Biochemist: How does a small protein grip a site that mixes aromatic rings with charged side chains? It has to cover the greasy patches without stranding a charge away from water.

Structural biologist: That is the problem posed by this SET domain-containing protein from Bacteroidota. Every structure and binding outcome here is an in silico prediction, not a measurement.

Biochemist: The target sequence is: MTIKPQYLEIKTSQLPGAGLGLFTRVFIPSGSLVIEYKGVVTTWEAVRDQIHNDYIYYLSSRHVIDAGPTPKALARYANDAKGIKQVPGINNNCIFKKLNGRIYIKARVDILPGSELFVSYGKQYWDTARNNAEIEKRRKEEEVREAARRQVEEEEKDKH

The starting minibinder, 75 residues long, is: DEARREFRDLLRKLRSSGVSSSDIEDLKRRFERVVRAADDDDDDDDDDDDDRAPSFPYIVQLFNLGERLAEEAAR

Modelled complex:
Amino acid sequence: MTIKPQYLEIKTSQLPGAGLGLFTRVFIPSGSLVIEYKGVVTTWEAVRDQIHNDYIYYLSSRHVIDAGPTPKALARYANDAKGIKQVPGINNNCIFKKLNGRIYIKARVDILPGSELFVSYGKQYWDTARNNAEIEKRRKEEEVREAARRQVEEEEKDKH
Amino acid sequence: DEARREFRDLLRKLRSSGVSSSDIEDLKRRFERVVRAADDDDDDDDDDDDDRAPSFPYIVQLFNLGERLAEEAAR
């Protein structure tokens, strides 16, 4: 079955700037289910407008796992070693696995006690996140230009 | 299926806002990948190929990207 929560722990991630990470206190054999990705079970309609919720696991329109309101759920703390900042020698050792309508973190290799658990979120997840950040940056730059343009127009009206 | 319907509505908005065909096709491909992965049952073994790796579903981020593209194009 899965690893008991008492054998897992939350502490500062080895990845710079990643905040908290999920660690194991025990050996985990390759292929083992580590922990279920738990959260509030809800629907796509309930979460579709939550653009800042990074903890939404979509299974179908009627089956969404939202770990945003469940900060005590451990699986949400597993980071992606290939995400924002990559560190040589730190690699993903887990994958997400759907089993019987539930989502688990599964060990892909043998994992030694004391190790941080890293799970791949996938290239497309990070590409999408970067694209969103790029568009938001362009939007902010345009807002600055528009505000400056409006100020110049107001100053010209005051001279007339 | 509600997500699929909403995505079709998003595609119509992208086209009417003037978003490029290449951006629209990219969004379609990413959406189908998310939905296909969500429909699969237990078969997402990873063989170290990043293009084929199981991934955290990014459906909310994808809709957010589409809306932002449409807003940018409409300006």

The best design so far serves as the template for each round of binder replacements. My first claim: Ala38→Trp + Arg68→Thr would impair recognition of the target. True?

Structural biologist: True, predicted recognition is severely impaired. In the template, Ala38 in helix 2 rests against target Tyr58 and Leu59, while Arg68 in helix 3 hydrogen-bonds to target Asn132 and lies along Ile135. The variant has no reliable pose. Tryptophan may be too bulky or threonine too short, but the effects cannot be separated.

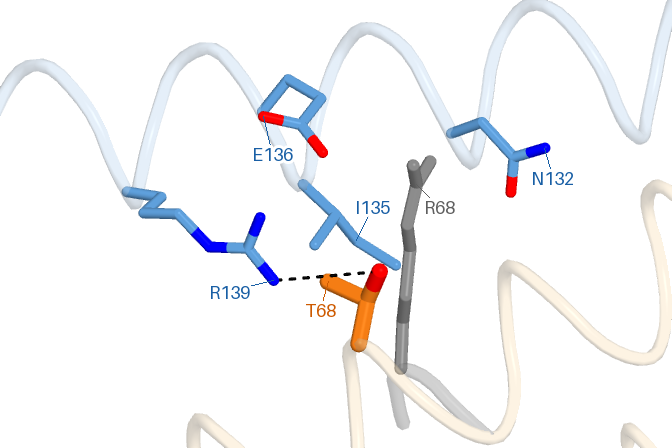
Binder Arg68→Thr near target Asn132, Ile135 and Arg139, with the old side chain gray, the new one orange and target residues blue. Only one of the repeated predictions is pictured each time, with dashes for its possible hydrogen bonds; the text counts only contacts that most of the models share.

Biochemist: Does Gln61→Leu weaken binding?

Structural biologist: Yes, it is predicted to. The binder's Gln61, in helix 3, makes a backbone hydrogen bond to target Asn132. Leucine has the same backbone, yet its placement is uncertain. I infer that a purely greasy side chain suits these partly polar surroundings poorly.

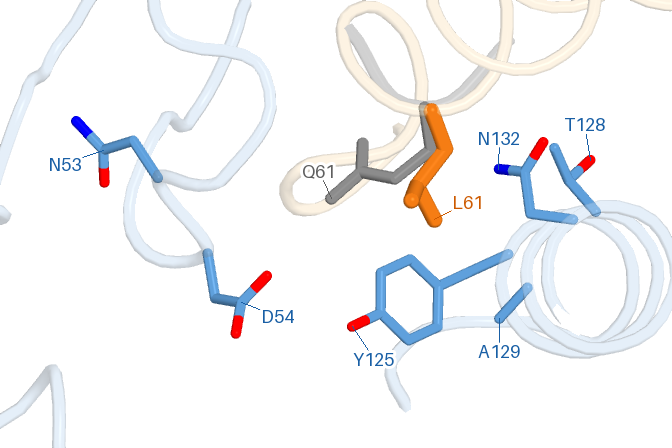
Binder Gln61→Leu with target Asp54, Tyr125 and Asn132.

Biochemist: After Asp50→Glu + Gln61→Lys, does binding go down?

Structural biologist: No, predicted binding goes up greatly, and this becomes the template. In the binder's long loop, Asp50 only grazes target Lys123, whereas the longer Glu50 hydrogen-bonds to target Asn92 and contacts Ser120. Lys61 keeps the bond to Asn132, lies against target Tyr125 and Ala129, and forms a salt bridge with target Asp54. Elsewhere, binder Asp48 pairs with target Lys106 and binder Ala53 meets target Ile95, though binder Arg68 lets go of Asn132. Both replacements look useful, but neither can claim the gain alone.

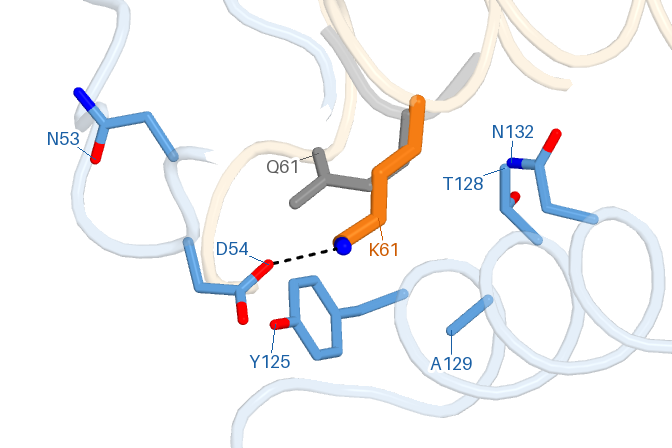
Binder Gln61→Lys with target Asp54, Tyr125, Ala129 and Asn132.

Biochemist: What does Ala53→Ile do to affinity?

Structural biologist: It sharply reduces predicted affinity. The methyl group of this loop alanine sits against Ile95 on a target strand. Isoleucine offers more hydrophobic surface, but no convincing complex emerges, perhaps because a branched side chain does not fit so close to the strand.

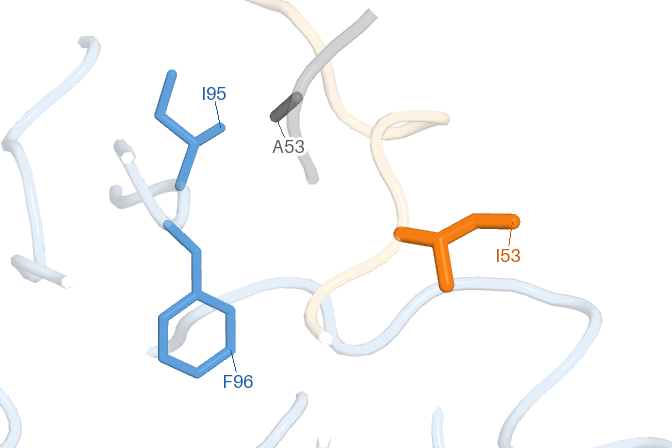
Binder Ala53→Ile, overlaid on the template pose, beside target Ile95 and Phe96.

Biochemist: How does Val60→Tyr compare with the template?

Structural biologist: It probably underperforms by a wide margin. The binder's Val60, in helix 3, nestles among target Trp44, Ile51 and Ile56. The tyrosine variant has no dependable pose. A compact hydrophobic group suits that hollow, and a long phenol ring likely overfills it.

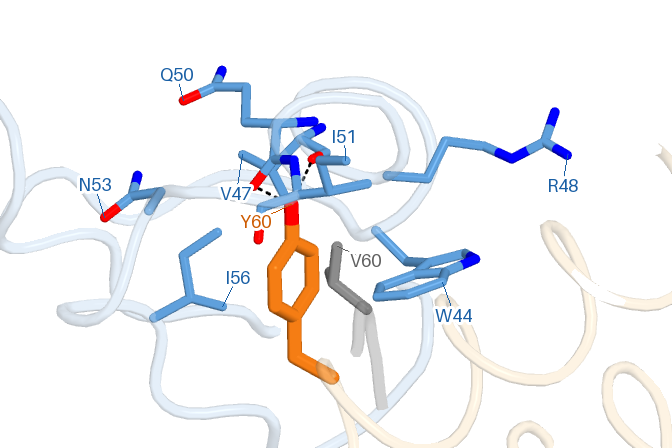
Binder Val60→Tyr among target Trp44, Ile51 and Ile56.

Biochemist: What's the verdict on Ala3→Leu + Phe56→Leu?

Structural biologist: Very unfavourable, with much weaker predicted binding. The binder's Ala3, in helix 1, fits against target Trp44 and Tyr58. Its loop residue Phe56 occupies a largely aromatic pocket of target Tyr37, Tyr55, Ile56, Tyr57, Phe96, Tyr121 and Tyr125, with a backbone-to-backbone hydrogen bond to Tyr121. The variant does not settle into a clear position. Crowding at 3, loss of the flat ring at 56, or both could be responsible.

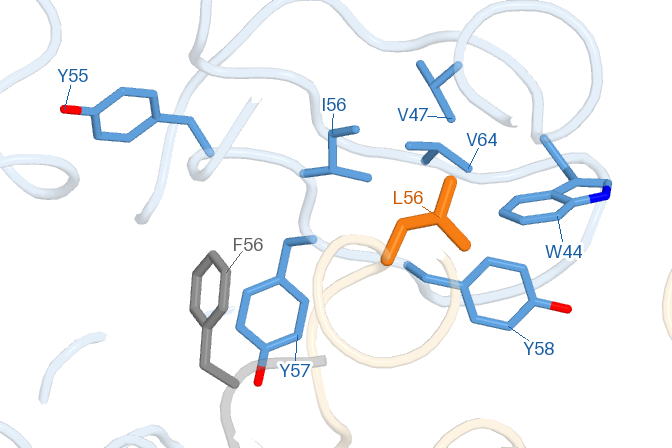
Binder Phe56→Leu, overlaid on the template pose, near target Tyr55, Ile56 and Tyr57.

Biochemist: Arg68→Phe would impair recognition. True?

Structural biologist: True, and heavily so in the prediction. The binder's Arg68 now leans on target Ile135, close to the like charge of target Arg139. Phenylalanine would remove that repulsion and offer a greasy face, yet the docking becomes unreliable. The contacts do not explain this.

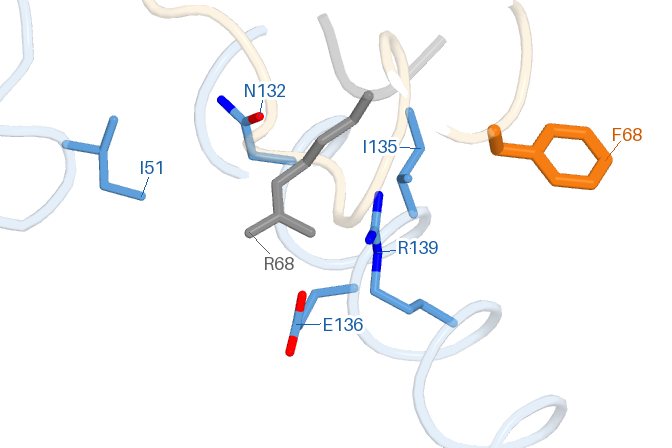
Binder Arg68→Phe, overlaid on the template pose, near target Ile135 and Arg139.

Biochemist: Does Glu71→Tyr weaken binding?

Structural biologist: Yes, modelled binding is far weaker, with no trustworthy pose. The binder's Glu71, in helix 3, has no lasting target contact in this template, so no broken bond accounts for it. It does pair with target Arg139 in the starting design, and its charge may still help near that basic patch.

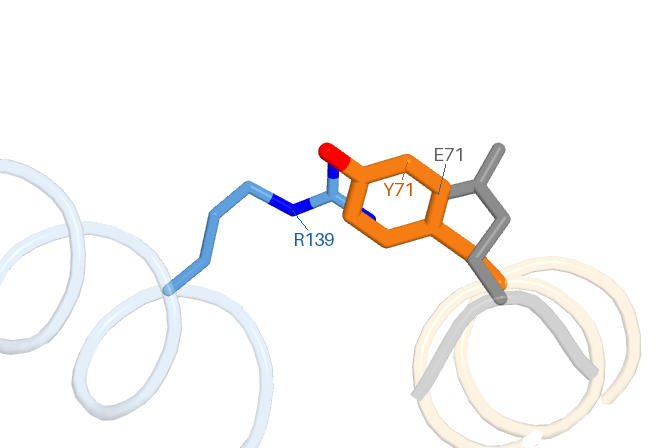
Binder Glu71→Tyr, overlaid on the template pose, near target Arg139.

Biochemist: After Arg75→Ile, does binding go down?

Structural biologist: No, predicted binding stays about level, and the template is retained. The binder's terminal Arg75 only brushes target Glu142, and isoleucine finds no regular partner. Binder Val60 picks up contact with target Arg48, to no evident benefit. This end of the chain seems to contribute little.

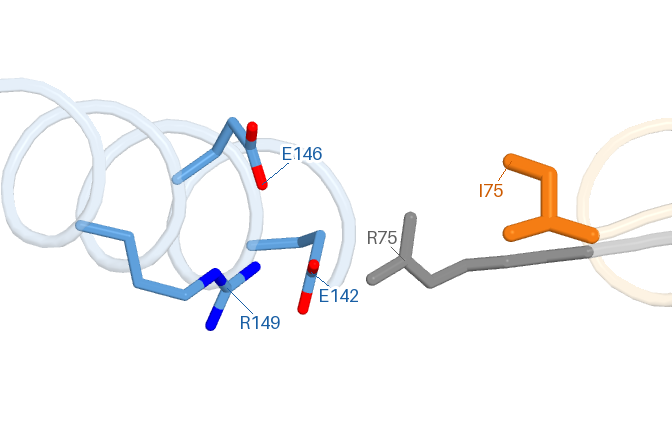
Binder Arg75→Ile near target Glu142, Glu146 and Arg149.

Biochemist: What does Pro57→Trp do to affinity?

Structural biologist: It greatly reduces computed affinity. The binder's Pro57 lies against target Tyr57 and Tyr58, and with tryptophan the binding arrangement is uncertain. Proline presents a small nonpolar ring and restricts the backbone next to binder Phe56. Tryptophan plausibly spoils both the fit and the loop's shape.

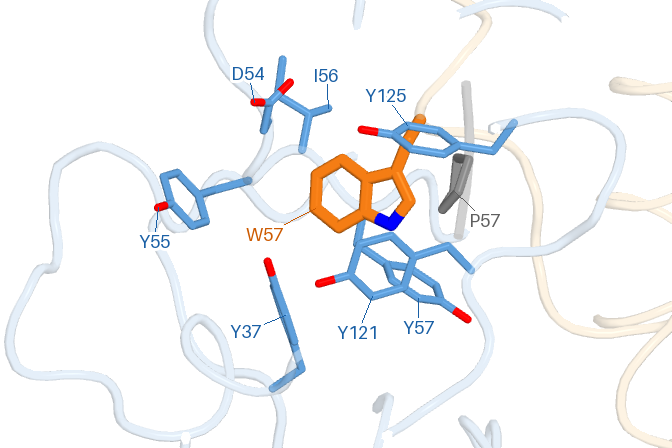
Binder Pro57→Trp with target Tyr55, Tyr57 and Tyr121.

Biochemist: How does Glu6→Lys + Phe56→Asn compare with the template?

Structural biologist: It probably falls far short. The binder's Glu6, in helix 1, hydrogen-bonds to target Trp44 and forms a salt bridge with Arg48. Lysine would face that arginine with a like charge, while asparagine would bring a small polar amide to the aromatic pocket. No credible pose results, and either replacement could be the cause.

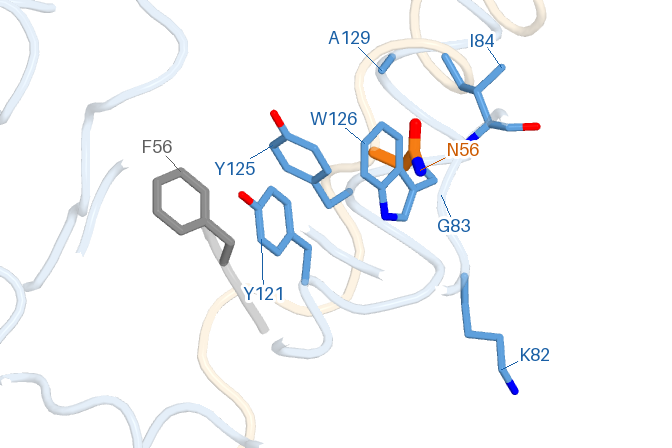
Binder Phe56→Asn, overlaid on the template pose, near target Tyr121, Tyr125 and Trp126.

Biochemist: What's the verdict on Arg30→Gln + Lys61→Leu?

Structural biologist: Strongly unfavourable for predicted binding. The binder's Arg30 reaches from helix 2 to hydrogen-bond with target Thr128 and Asn131. Glutamine is shorter, and leucine at 61 cannot form the salt bridge to target Asp54. The complex is poorly defined. That fits the earlier result for Leu61, although this pair does not tell us what each replacement costs.

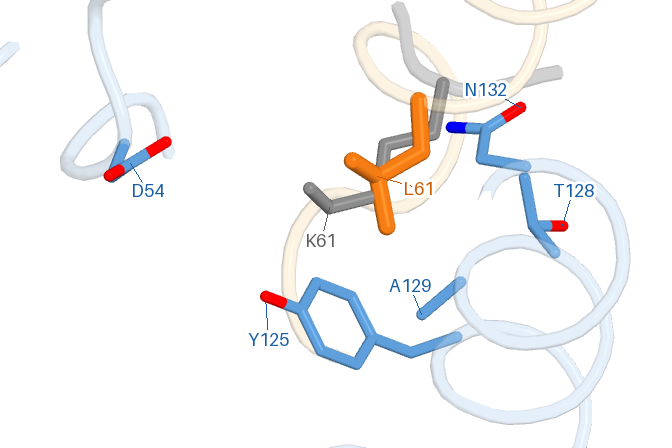
Binder Lys61→Leu with target Asp54, Tyr125 and Asn132.

Biochemist: Phe56→His + Leu65→Ile would impair recognition. True?

Structural biologist: True, expected recognition suffers badly, and the variant cannot be placed with confidence. Histidine keeps a ring for the aromatic pocket, but a smaller, more polar one. The binder's Leu65, in helix 3, lies along target Asn131, Asn132 and Ile135, and isoleucine moves the branch nearer the backbone, which helices favour less. Both changes might contribute.

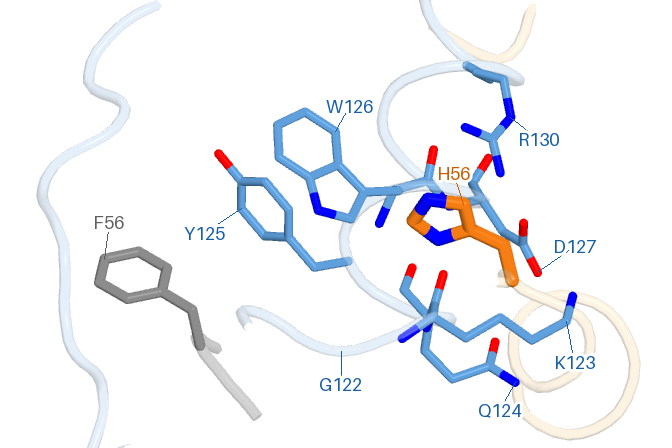
Binder Phe56→His, overlaid on the template pose, near target Gln124, Tyr125 and Trp126.

Biochemist: Does Glu50→Gln weaken binding?

Structural biologist: Yes, the predicted loss is large. The binder's Gln50 still touches target Ser120 and now meets Lys82, but the hydrogen bond to Asn92 disappears, as does the salt bridge from binder Asp48 to target Lys106. Glutamine is nearly the same size as glutamate, which points to the charge. Since the starting aspartate does not make the Asn92 bond either, I infer that it takes both a carboxylate and sufficient reach.

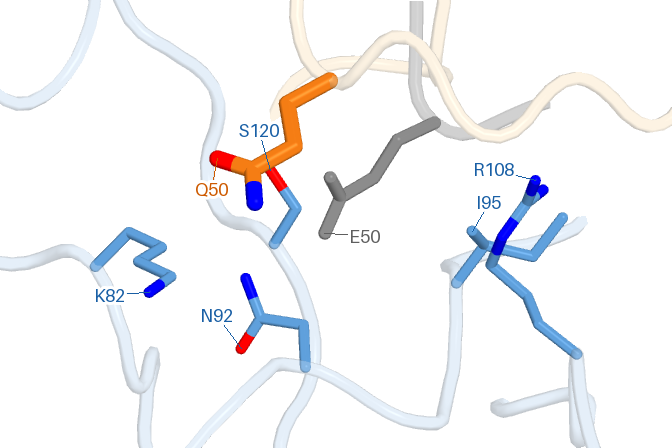
Binder Glu50→Gln with target Lys82, Asn92, Arg108 and Ser120.

Biochemist: After Phe56→Arg, does binding go down?

Structural biologist: Yes, predicted binding drops steeply, and no firm pose remains. Here the binder's position 56 changes alone, so the loss belongs to it. Arginine can stack on tyrosines, but burying its charge in place of a phenyl ring is probably too costly. A preference for a nonpolar ring also fits the leucine, asparagine and histidine variants, though each carries another replacement.

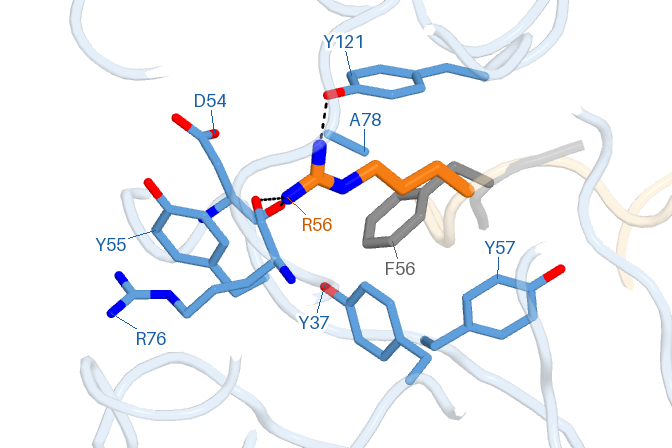
Binder Phe56→Arg with target Tyr37, Tyr55, Tyr57 and Tyr121.

Biochemist: What does Glu2→Ala do to affinity?

Structural biologist: It raises predicted affinity, and this becomes the template. The binder's Glu2, in helix 1, sits near the like charge of target Glu45. Alanine makes only glancing contact with target Trp44, Glu45 and Ser61, so the gain likely comes from relieving repulsion. Elsewhere, binder Glu72 gains contact with target Ile135, while binder Lys61 loses touch with target Ala129.

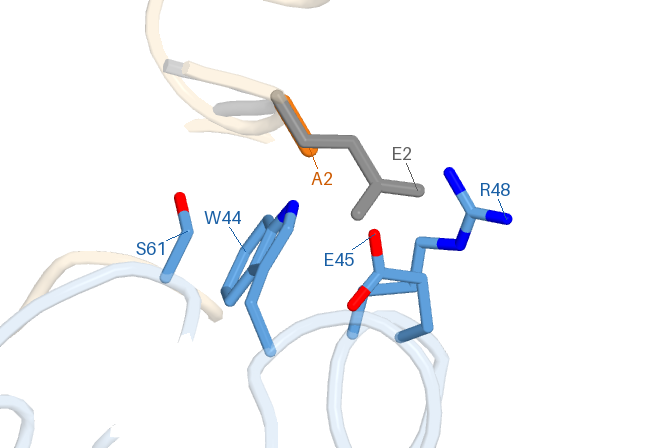
Binder Glu2→Ala with target Trp44, Glu45 and Ser61.

Biochemist: How does Arg30→His compare with the template?

Structural biologist: It probably does much worse. The binder's Arg30 lies against target Asp127 and hydrogen-bonds to Thr128 and Asn131, whereas the histidine variant has no well-supported pose. Histidine is shorter and mostly uncharged, so it likely cannot span that gap. Limited reach could apply to the earlier glutamine too.

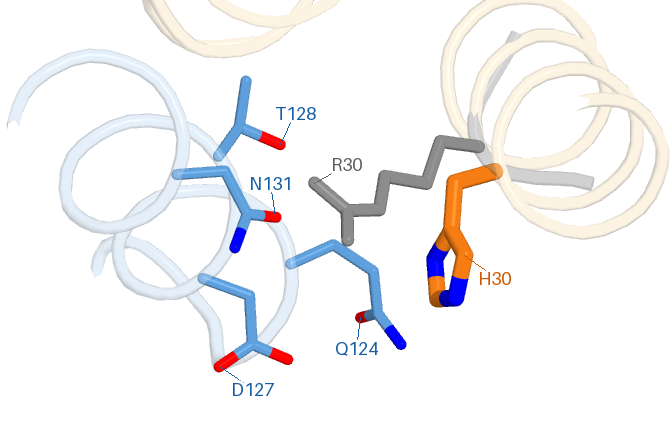
Binder Arg30→His, overlaid on the template pose, near target Asp127, Thr128 and Asn131.

Biochemist: Which design is best overall?

Structural biologist: The one carrying Glu2→Ala + Asp50→Glu + Gln61→Lys. It has a confidently modelled interface and is predicted to bind far better than the start.

Its sequence is: DAARREFRDLLRKLRSSGVSSSDIEDLKRRFERVVRAADDDDDDDDDDDEDRAPSFPYIVKLFNLGERLAEEAAR

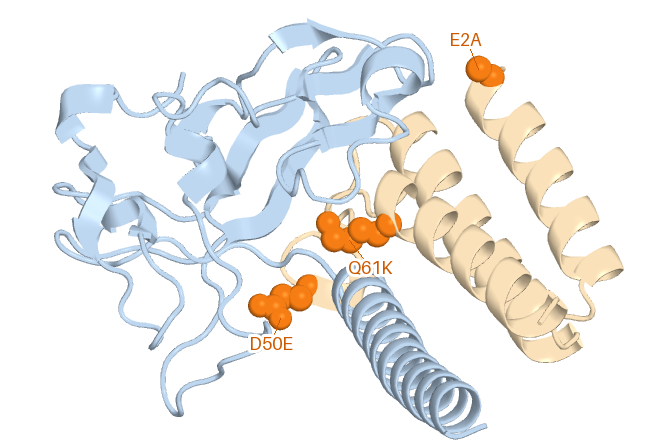
The whole final complex, with the target pale blue, the binder pale orange and side chains that differ from the start as orange spheres.

Biochemist: So what does this target want from a binder?

Structural biologist: The predictions favour a closely fitted hydrophobic centre. On the binder, that means Phe56 in the aromatic pocket, Pro57 beside it, a small Ala53 against target Ile95 and a compact Val60 by target Trp44. Binder Ala3, Ala38 and Leu65 also lie in the interface, though none is changed on its own.

Around that centre, they favour long, charged side chains matched to their partners. In the best design, binder Glu50 reaches target Asn92 and Arg108, binder Lys61 pairs with target Asp54, binder Arg30 bonds to target Thr128 and Asn131, and binder Glu6 pairs with target Arg48. Binder position 2 does better small and neutral than acidic beside target Glu45, while position 75 appears tolerant.

The predictions argue against extra bulk at binder positions 53, 57 and 60, a positive charge at 56, a neutral amide at 50, leucine at 61 and histidine at 30. They also disfavour the aromatic replacements at 68 and 71, for reasons the contacts leave unclear.